A nanobody against an endonuclease domain-containing protein from Polymorphobacter

The site on this Polymorphobacter protein posed a problem of mixed chemistry. Prolines and hydrophobic side chains lay among arginines and a lysine, largely in loops, so a binder had to cover greasy surface without stranding nearby charges or backbone groups. All the structures, and all the verdicts on binding, were computed rather than measured.

The target sequence: MRNDPTKPEAVLWSHLRASQTGYKFRRQSVIEPYIVDFFCPLVGLVVELDGATHRAEQDIRRDDDLLQKGFKVLRFGNAEVSADIDRVLDAIFVTARAMPPRFGPLPHPPAPSPEWEGGQ

The starting nanobody: QVQLVESGGGLVQAGGSLRLSCAASGFTFSDEPMYWYRQAPGKEREWVAAIDGDEGIIRYADSVKGRFTISRDNAKNTVYLQMNSLKPEDTAVYYCNVLVESRRGTFSDYWGQGTQVTVSA

Folding the sequences together gives this model.
């Protein structure tokens, strides 16, 4: 099967997969309505790589929405990953280590699960 | 469907112990991190402890470190919170939580109903 992610995405994934550093990441995860590049469920950490196209206003709304759902977003440029993968990995793991295991919205409490009968 | 049912709460004197349980169903329990949160009256819900799936990381909030122990029994689909050296400040409703991927591939939070822990001076 042909795999054609961007080179920086492939490089970063090769370090994050299989929990080599103790934190389990998943690739291309859905946290509705978003598809995120890399996701660590234990701490609620999303890692995003920005391509050549930058959409700052959409990114701000997306990150704020994710934060209100209890997910923190770290963003890196593709050039950062290419230039110094070790610095990117250090930032990711320092962040994950400092977070509570699932970053919750501060000061917003999580919503309760649905309870009505039709919500099977 | 996903269900979480907490039990083991109650009234206890300061210095005492309680063990909370959370029975889980409707998802592949061994794959998913499990969490305990608590909410005291008039305060926001705060994270207490987490345990990753198979052979994963265990984490605690600083306020409970050394007093509380989270564990899981994958054969029983149950997560536990052993609470020792309880303080009046631990008085809260304790909630079990899981973040799971649905068949549509979307991560969603599920919460139990909560169990009341009251620690008297």
């Amino acid at each position: 099967m042909r795999n054609d992610p961007t080179k920086p995405e492939a490089v970063l994934w090769s370090h994050l997969r299989a929990s080599q550093t103790g934190y389990k990441f998943r690739r291309q995860s859905v946290i509705e309505p978003y598809i995120v590049d890399f996701f660590c469920p234990l701490v609620g950490l999303v890692v995003e790589l920005d391509g050549a196209t930058h959409r700052a206003e959409q990114d701000i709304r997306r990150d704020d929405d994710l934060l209100q759902k209890g997910f923190k977003v770290l963003r890196f440029g593709n050039a950062e990953v290419s230039a110094d993968i070790d610095r990117v990995l250090d930032a990711i793991f320092v962040t994950a280590r400092a977070m509570p295991p699932r970053f919750g919205p501060l000061p917003h409490p999580p919503a309760p699960s649905p309870e009505w009968e039709g919500g099977q | 469907q996903v269900q979480l049912v907490e039990s083991g709460g109650g009234l206890v004197q300061a210095g005492g112990s309680l063990r909370l349980s959370c029975a889980a169903s409707g998802f592949t329990f061994s794959d998913e991190p499990m969490y305990w949160y608590r909410q005291a009256p008039g305060k926001e819900r705060e994270w207490v402890a987490a345990i990753d799936g198979d052979e994963g990381i265990i984490r605690y909030a600083d306020s409970v470190k050394g007093r509380f122990t989270i564990s899981r029994d994958n054969a029983k689909n149950t997560v536990y919170l052993q609470m020792n050296s309880l303080k009046p400040e631990d008085t809260a409703v304790y909630y079990c939580n899981v973040l799971v991927e649905s068949r549509r591939g979307t991560f969603s939070d599920y919460w139990g109903q909560g169990t009341q822990v009251t620690v008297s001076a």

Numbering ran sequentially along each chain, without an antibody scheme. The starting nanobody served as the first lead, and each mutant was built on, and compared with, the current lead.

1. Asp109Gly was predicted to reduce affinity. Asp109, in the binder's CDR3, had formed a salt bridge with target Arg102, and the mutant could not be placed with confidence. Losing that charge pair may have hurt the starting pose, or glycine may have made the loop too flexible.

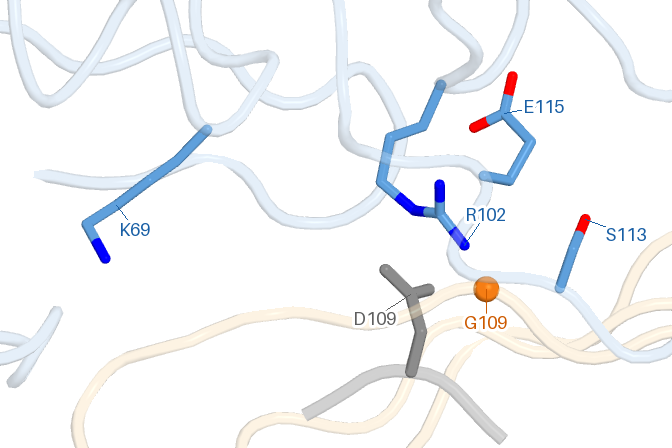
Asp109Gly near target Arg102 and Lys69, with the old side chain gray, the new one orange and target residues blue. These views use one predicted model apiece and draw its polar contacts as dashes; some don't hold up in repeat predictions, and the text doesn't count them.

2. Leu99Phe was compared with the current lead, and its predicted binding was worse. This CDR3 leucine had rested against target Phe39, Phe71 and Arg102. With phenylalanine, no reliable pose emerged. A rigid ring was probably the wrong shape for the space, however well its hydrophobicity matched.

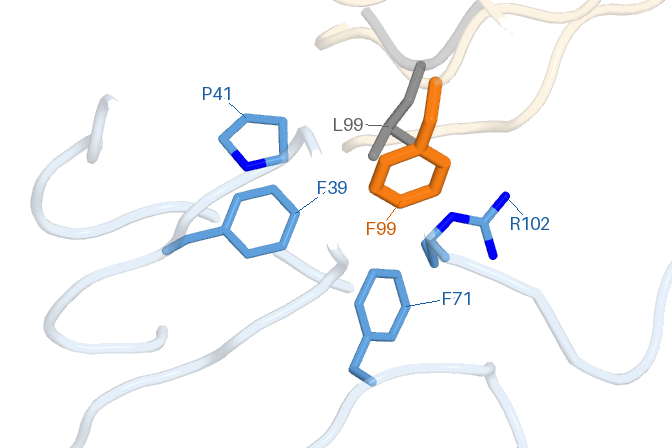
Leu99Phe with target Phe39, Pro41, Phe71 and Arg102.

3. The binder bearing Asp52Val + Ile57Thr underperformed the current lead in the prediction. In CDR2, Asp52 had touched target Leu42, while Ile57 covered target Gly22, Tyr23 and Leu42. The mutant's placement was uncertain. Threonine would offer that patch less hydrophobic surface, but either mutation could have been responsible.

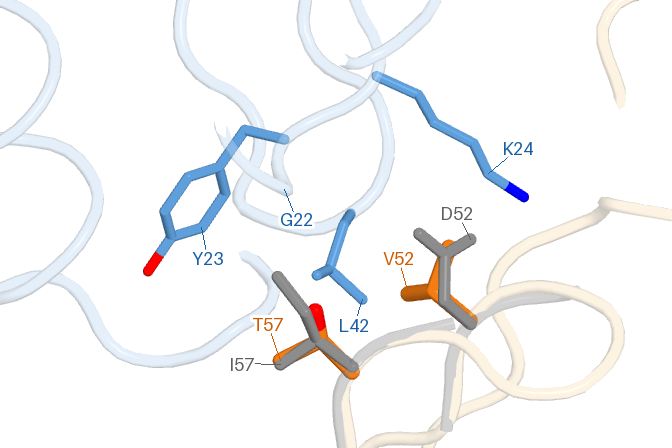
Asp52Val + Ile57Thr laid onto the earlier pose, with target Gly22, Tyr23, Lys24 and Leu42.

4. Relative to the current lead, Gly105Tyr + Phe107Pro was predicted to disfavor complex formation. In CDR3, Gly105 had only grazed target Val30. Phe107, however, had lain against target Arg26, Ser29, Phe39 and Pro41, and shared a backbone hydrogen bond with target Val30. No convincing complex was found. Proline has neither an aromatic ring nor an amide hydrogen, making it the likelier culprit, though it was not tested alone.

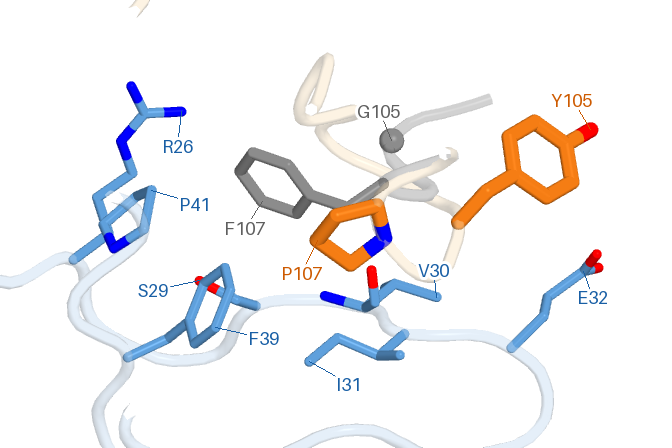
Gly105Tyr + Phe107Pro laid onto the earlier pose, with target Arg26, Val30, Phe39 and Pro41.

5. Pro33His + Asp52Gln weakened predicted binding. Pro33, in CDR1, had sat on target Pro41 and Leu42, and the binder's Asp52 also met that leucine. The mutant had no dependable pose. Two larger polar side chains may have crowded this hydrophobic spot.

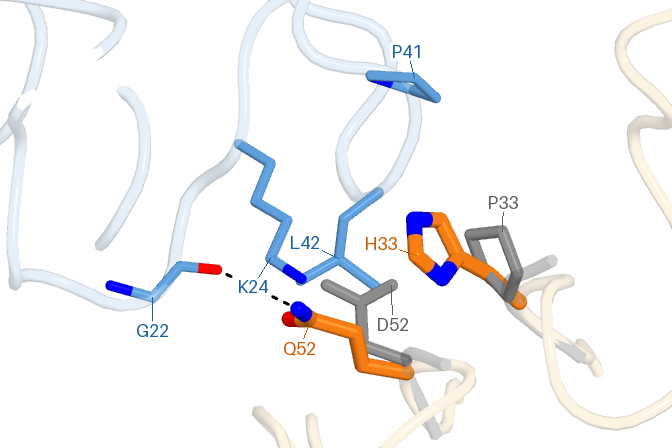
Pro33His + Asp52Gln with target Lys24, Pro41 and Leu42.

6. Pro33Asp + Ile57Phe was classed as lowering computed affinity. Both original residues had touched target Leu42, Pro33 from CDR1 and Ile57 from CDR2, and the mutant's position was unresolved. A carboxylate against hydrophobic surface could have been costly, as could a bulky ring beside target Gly22 and Tyr23.

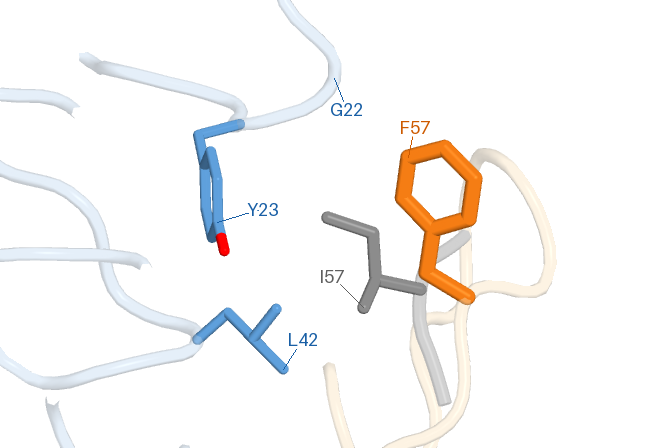
Ile57Phe laid onto the earlier pose, with target Gly22, Tyr23 and Leu42.

7. Tyr35Ile was weighed against the current lead, and its predicted binding was better. Isoleucine at this CDR1 position kept the contacts with target Pro101 and Arg102 but gave up tyrosine's hydrogen bond to the backbone of target Pro41. The pose shifted: binder Asn97 hydrogen-bonded to target Arg102, and binder Phe107 reached target Phe71. Other contacts were lost, including Phe107's backbone bond to target Val30. The smaller side chain perhaps let the surfaces settle together more comfortably. This mutant became the current lead.

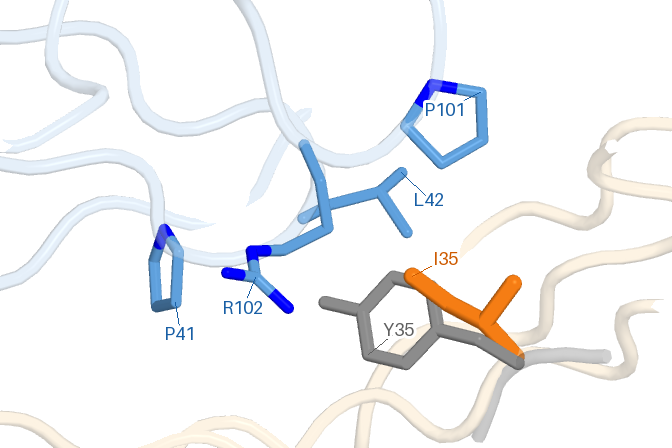
Tyr35Ile with target Pro41, Leu42, Pro101 and Arg102.

8. The binder bearing Leu99Ile + Asp109Ser was predicted to outperform the current lead. Position 99 kept its contact with target Arg102 and traded target Phe71 for Phe103. Binder Phe107 also reached target Phe103, while leaving target Phe39. Ser109 made no lasting contact, so the salt bridge to target Arg102 was dispensable in this setting. The new hydrophobic packing may have outweighed its loss, although neither mutation could be credited alone. Both were carried forward.

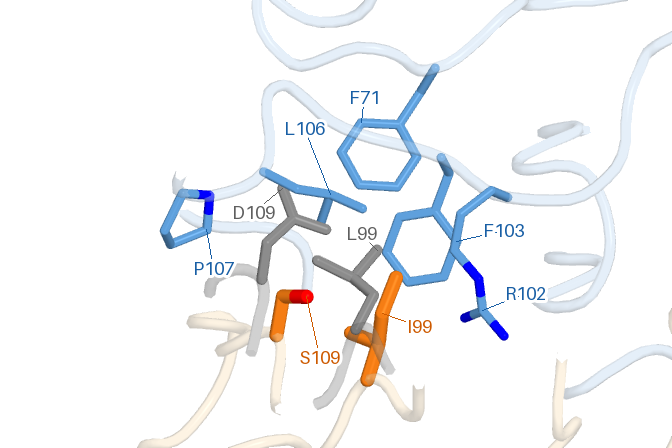
Leu99Ile + Asp109Ser with target Phe71, Arg102 and Phe103.

9. Relative to the current lead, Ile57Phe was predicted to strongly disfavor complex formation. Ile57 had been lying against target Tyr23, and the mutant could not be positioned reliably. Here the mutation stood alone, which suggested that this part of CDR2 had little room for a ring, even beside an aromatic partner.

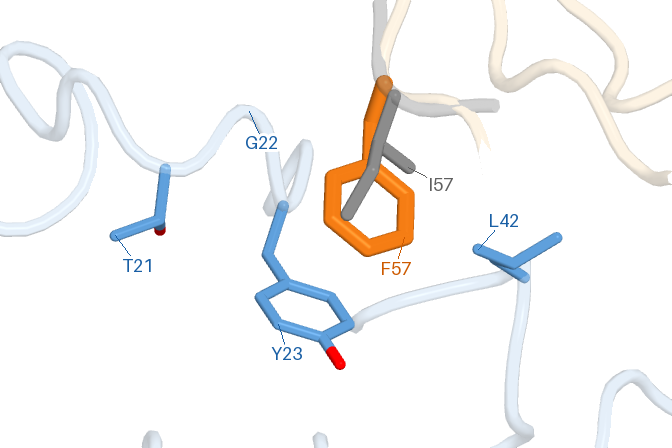
Ile57Phe with target Thr21, Gly22, Tyr23 and Leu42.

10. Gly105Ile + Ser109Asp greatly weakened predicted binding. Position 105 moved its backbone hydrogen bond from target Glu32 to Val30, and the isoleucine touched target Val30, Ile31 and Phe39. Asp109 restored the salt bridge to target Arg102. Yet the pose shifted, and binder Phe107 came off target Phe103. That loss may have mattered more than the attractive-looking gains.

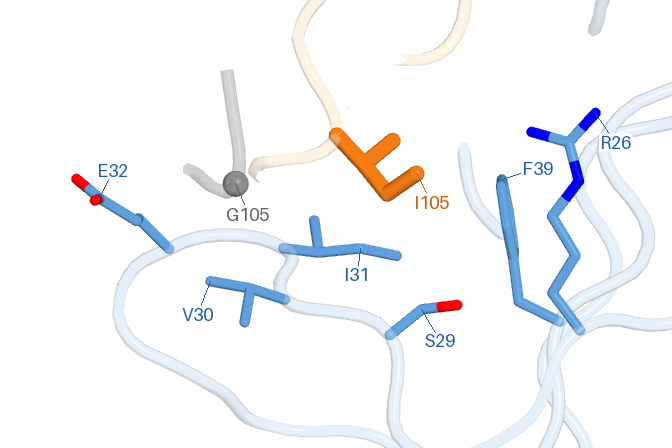
Gly105Ile with target Val30, Ile31, Glu32 and Phe39.

11. Asp52Glu + Ile57Tyr was predicted to reduce affinity sharply. In the current lead, Asp52 lay against target Lys24 and Ile57 against target Tyr23. The mutant gave no trustworthy pose. Tyrosine probably met the same difficulty as phenylalanine at 57, although the longer acid at 52 may have contributed.

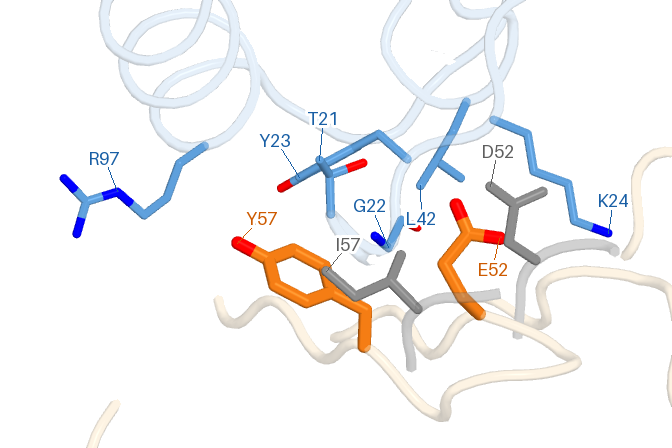
Asp52Glu + Ile57Tyr with target Gly22, Tyr23, Lys24 and Leu42.

12. Asn97Leu + Gly105Lys was set against the current lead, and its computed binding was better. In CDR3, Asn97 had only brushed target Arg102, and Leu97 made no steady contact. Gly105 had shared a backbone hydrogen bond with target Glu32; Lys105 made one with target Val30, lay along target Gln28 and hydrogen-bonded to the backbone of target Arg27. As the pose shifted, binder Asp31 formed a salt bridge with target Lys24 and binder Ile35 reached target Leu42, while binder Glu32 lost its salt bridge to target Arg26. Lysine's long reach and polar tip plausibly suited this exposed backbone, but leucine may have helped indirectly. The pair joined the current lead.

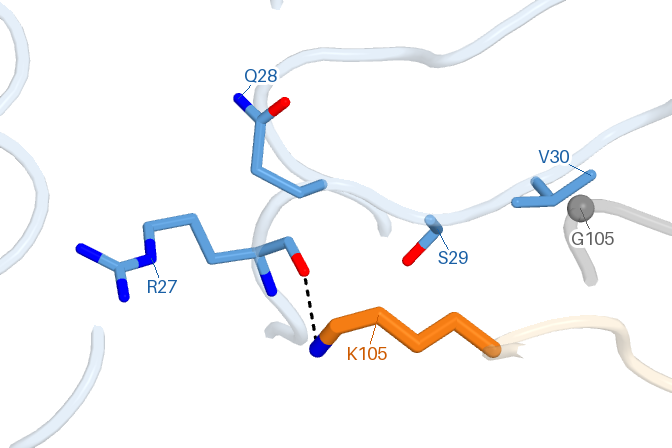
Gly105Lys, with the old binder laid onto the new pose, beside target Arg27, Gln28, Ser29 and Val30.

13. The binder bearing Ile57Phe + Leu97Asn fell far short of the current lead in the prediction. Ile57 had covered target Gly22 and Tyr23 and shared a backbone hydrogen bond with that glycine, whereas Leu97 had no stable target partner. No pose could be assigned confidently. The ring at 57 was again the natural suspect, so little could be learned about position 97.

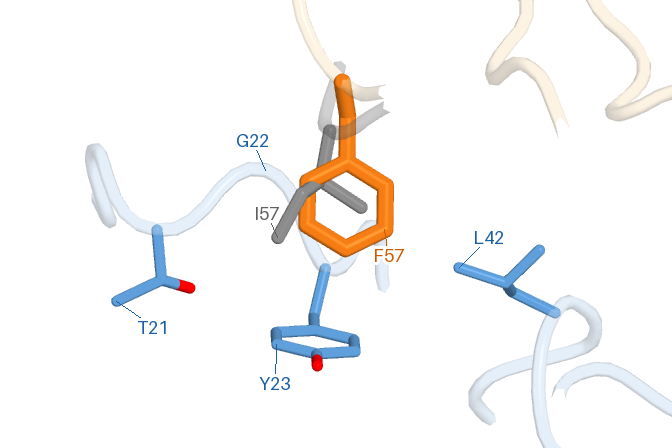
Ile57Phe with target Thr21, Gly22, Tyr23 and Leu42.

14. Relative to the current lead, Gly56Lys + Ile57Val was predicted to disfavor complex formation. In CDR2, Gly56 had skimmed target Gly22 and Lys24, and Lys56 instead touched target Ser19. Val57 kept target Gly22 and Tyr23 and added Leu42, but lost the backbone hydrogen bond to Gly22. Binder Asp31 gained a salt bridge with target Arg26. The lost backbone bond, or a new positive charge near target Lys24, might have tipped the balance.

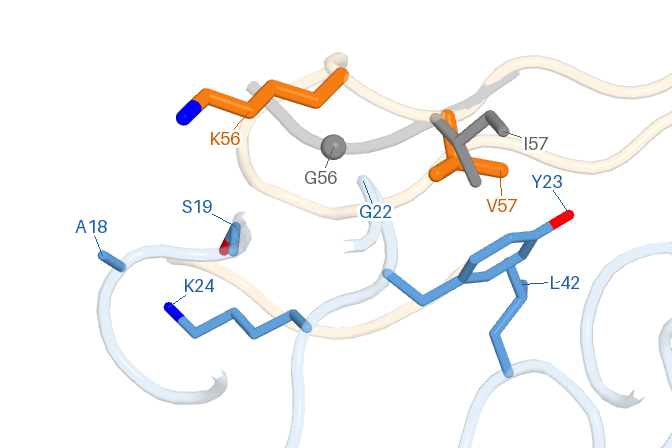
Gly56Lys + Ile57Val with target Ser19, Gly22, Tyr23, Lys24 and Leu42.

15. Ile99Pro + Ser108Glu weakened predicted binding by a wide margin. Ile99 had spanned target Pro41 and Phe103, whereas proline touched only target Arg102. Ser108, also in CDR3, had grazed target Phe103, and glutamate found no lasting partner. The pose moved, recovering the salt bridge from binder Glu32 to target Arg26 but separating binder Asp31 from target Lys24 and binder Ile35 from target Leu42. Proline probably could not supply isoleucine's packing, though glutamate may have shared the blame.

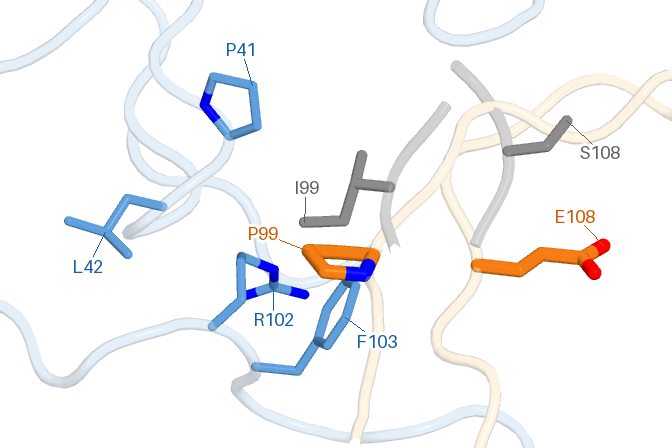
Ile99Pro + Ser108Glu with target Pro41, Leu42, Arg102 and Phe103.

16. Ile99Leu + Lys105Gly was classed as greatly lowering computed affinity. Leu99 kept target Pro41 but lost Phe103, as did binder Phe107 when the pose shifted. Gly105 retained the backbone bond to target Val30 but lost lysine's contacts with target Arg27 and Gln28. Either reversion could have mattered, but the contacts suggested that leucine and isoleucine were not interchangeable here.

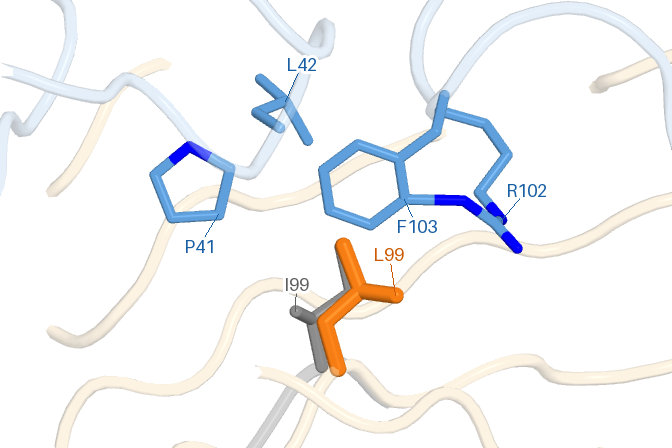
Ile99Leu with target Pro41, Leu42, Arg102 and Phe103.

17. Ile99Phe + Phe107Val was compared with the current lead, and its predicted binding was worse. Phe99 held only target Pro41. Val107 kept target Phe39 and gained target Ile31 and a backbone bond to target Val30, but gave up target Arg26, Pro41 and Phe103. The shifted pose added some polar contacts while losing those from binder Asp31 to target Lys24 and binder Ile35 to target Leu42. Moving the ring from 107 to 99 apparently broke up the packing around target Phe103.

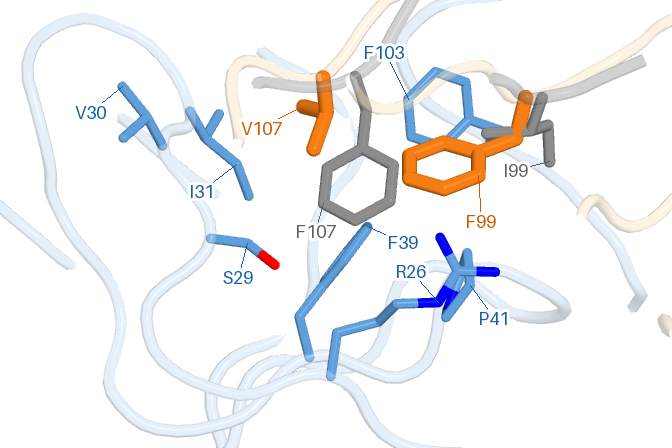
Ile99Phe + Phe107Val with target Arg26, Val30, Ile31, Phe39, Pro41 and Phe103.

The best design overall was mutant 12, carrying Tyr35Ile + Asn97Leu + Leu99Ile + Gly105Lys + Asp109Ser. Its predicted binding was far better than that of the starting nanobody, and its interface was modelled with confidence.

Its sequence: QVQLVESGGGLVQAGGSLRLSCAASGFTFSDEPMIWYRQAPGKEREWVAAIDGDEGIIRYADSVKGRFTISRDNAKNTVYLQMNSLKPEDTAVYYCLVIVESRRKTFSSYWGQGTQVTVSA

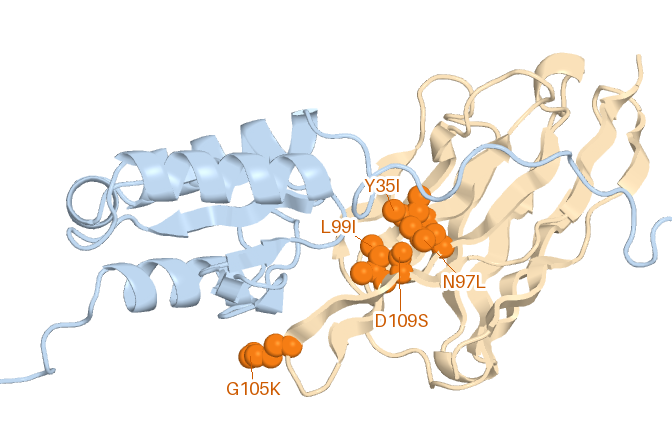
The final complex, with the target pale blue, the binder pale orange and the side chains that differ from the start as orange spheres.

The predictions favored a hydrophobic center of well-fitted shapes. Binder Ile99 and the ring of Phe107 covered target Pro41 and Phe103, while Pro33 and a compact Ile35 met target Leu42. Binder Ile35, Trp47 and Ala50 gathered around target Pro101, and Ile57 lay on target Gly22 and Tyr23.

Around that center, the favored design paired acids with the target's bases, binder Asp31 with target Lys24 and binder Glu101 with target Arg26. It also reached the target's backbone with hydrogen-bonding side chains at binder Tyr37, Asp52, Arg59 and Lys105. These roles were read from the modelled complex, and most were never tested singly.

The predictions argued most directly against aromatic rings at binder positions 57 and 99, and against glycine at 109 in the starting design. Paired mutations also cautioned against replacing Pro33, Asp52 or Phe107. A salt bridge to target Arg102 proved optional, and extra contacts were not favored when they came at the expense of packing on target Phe103.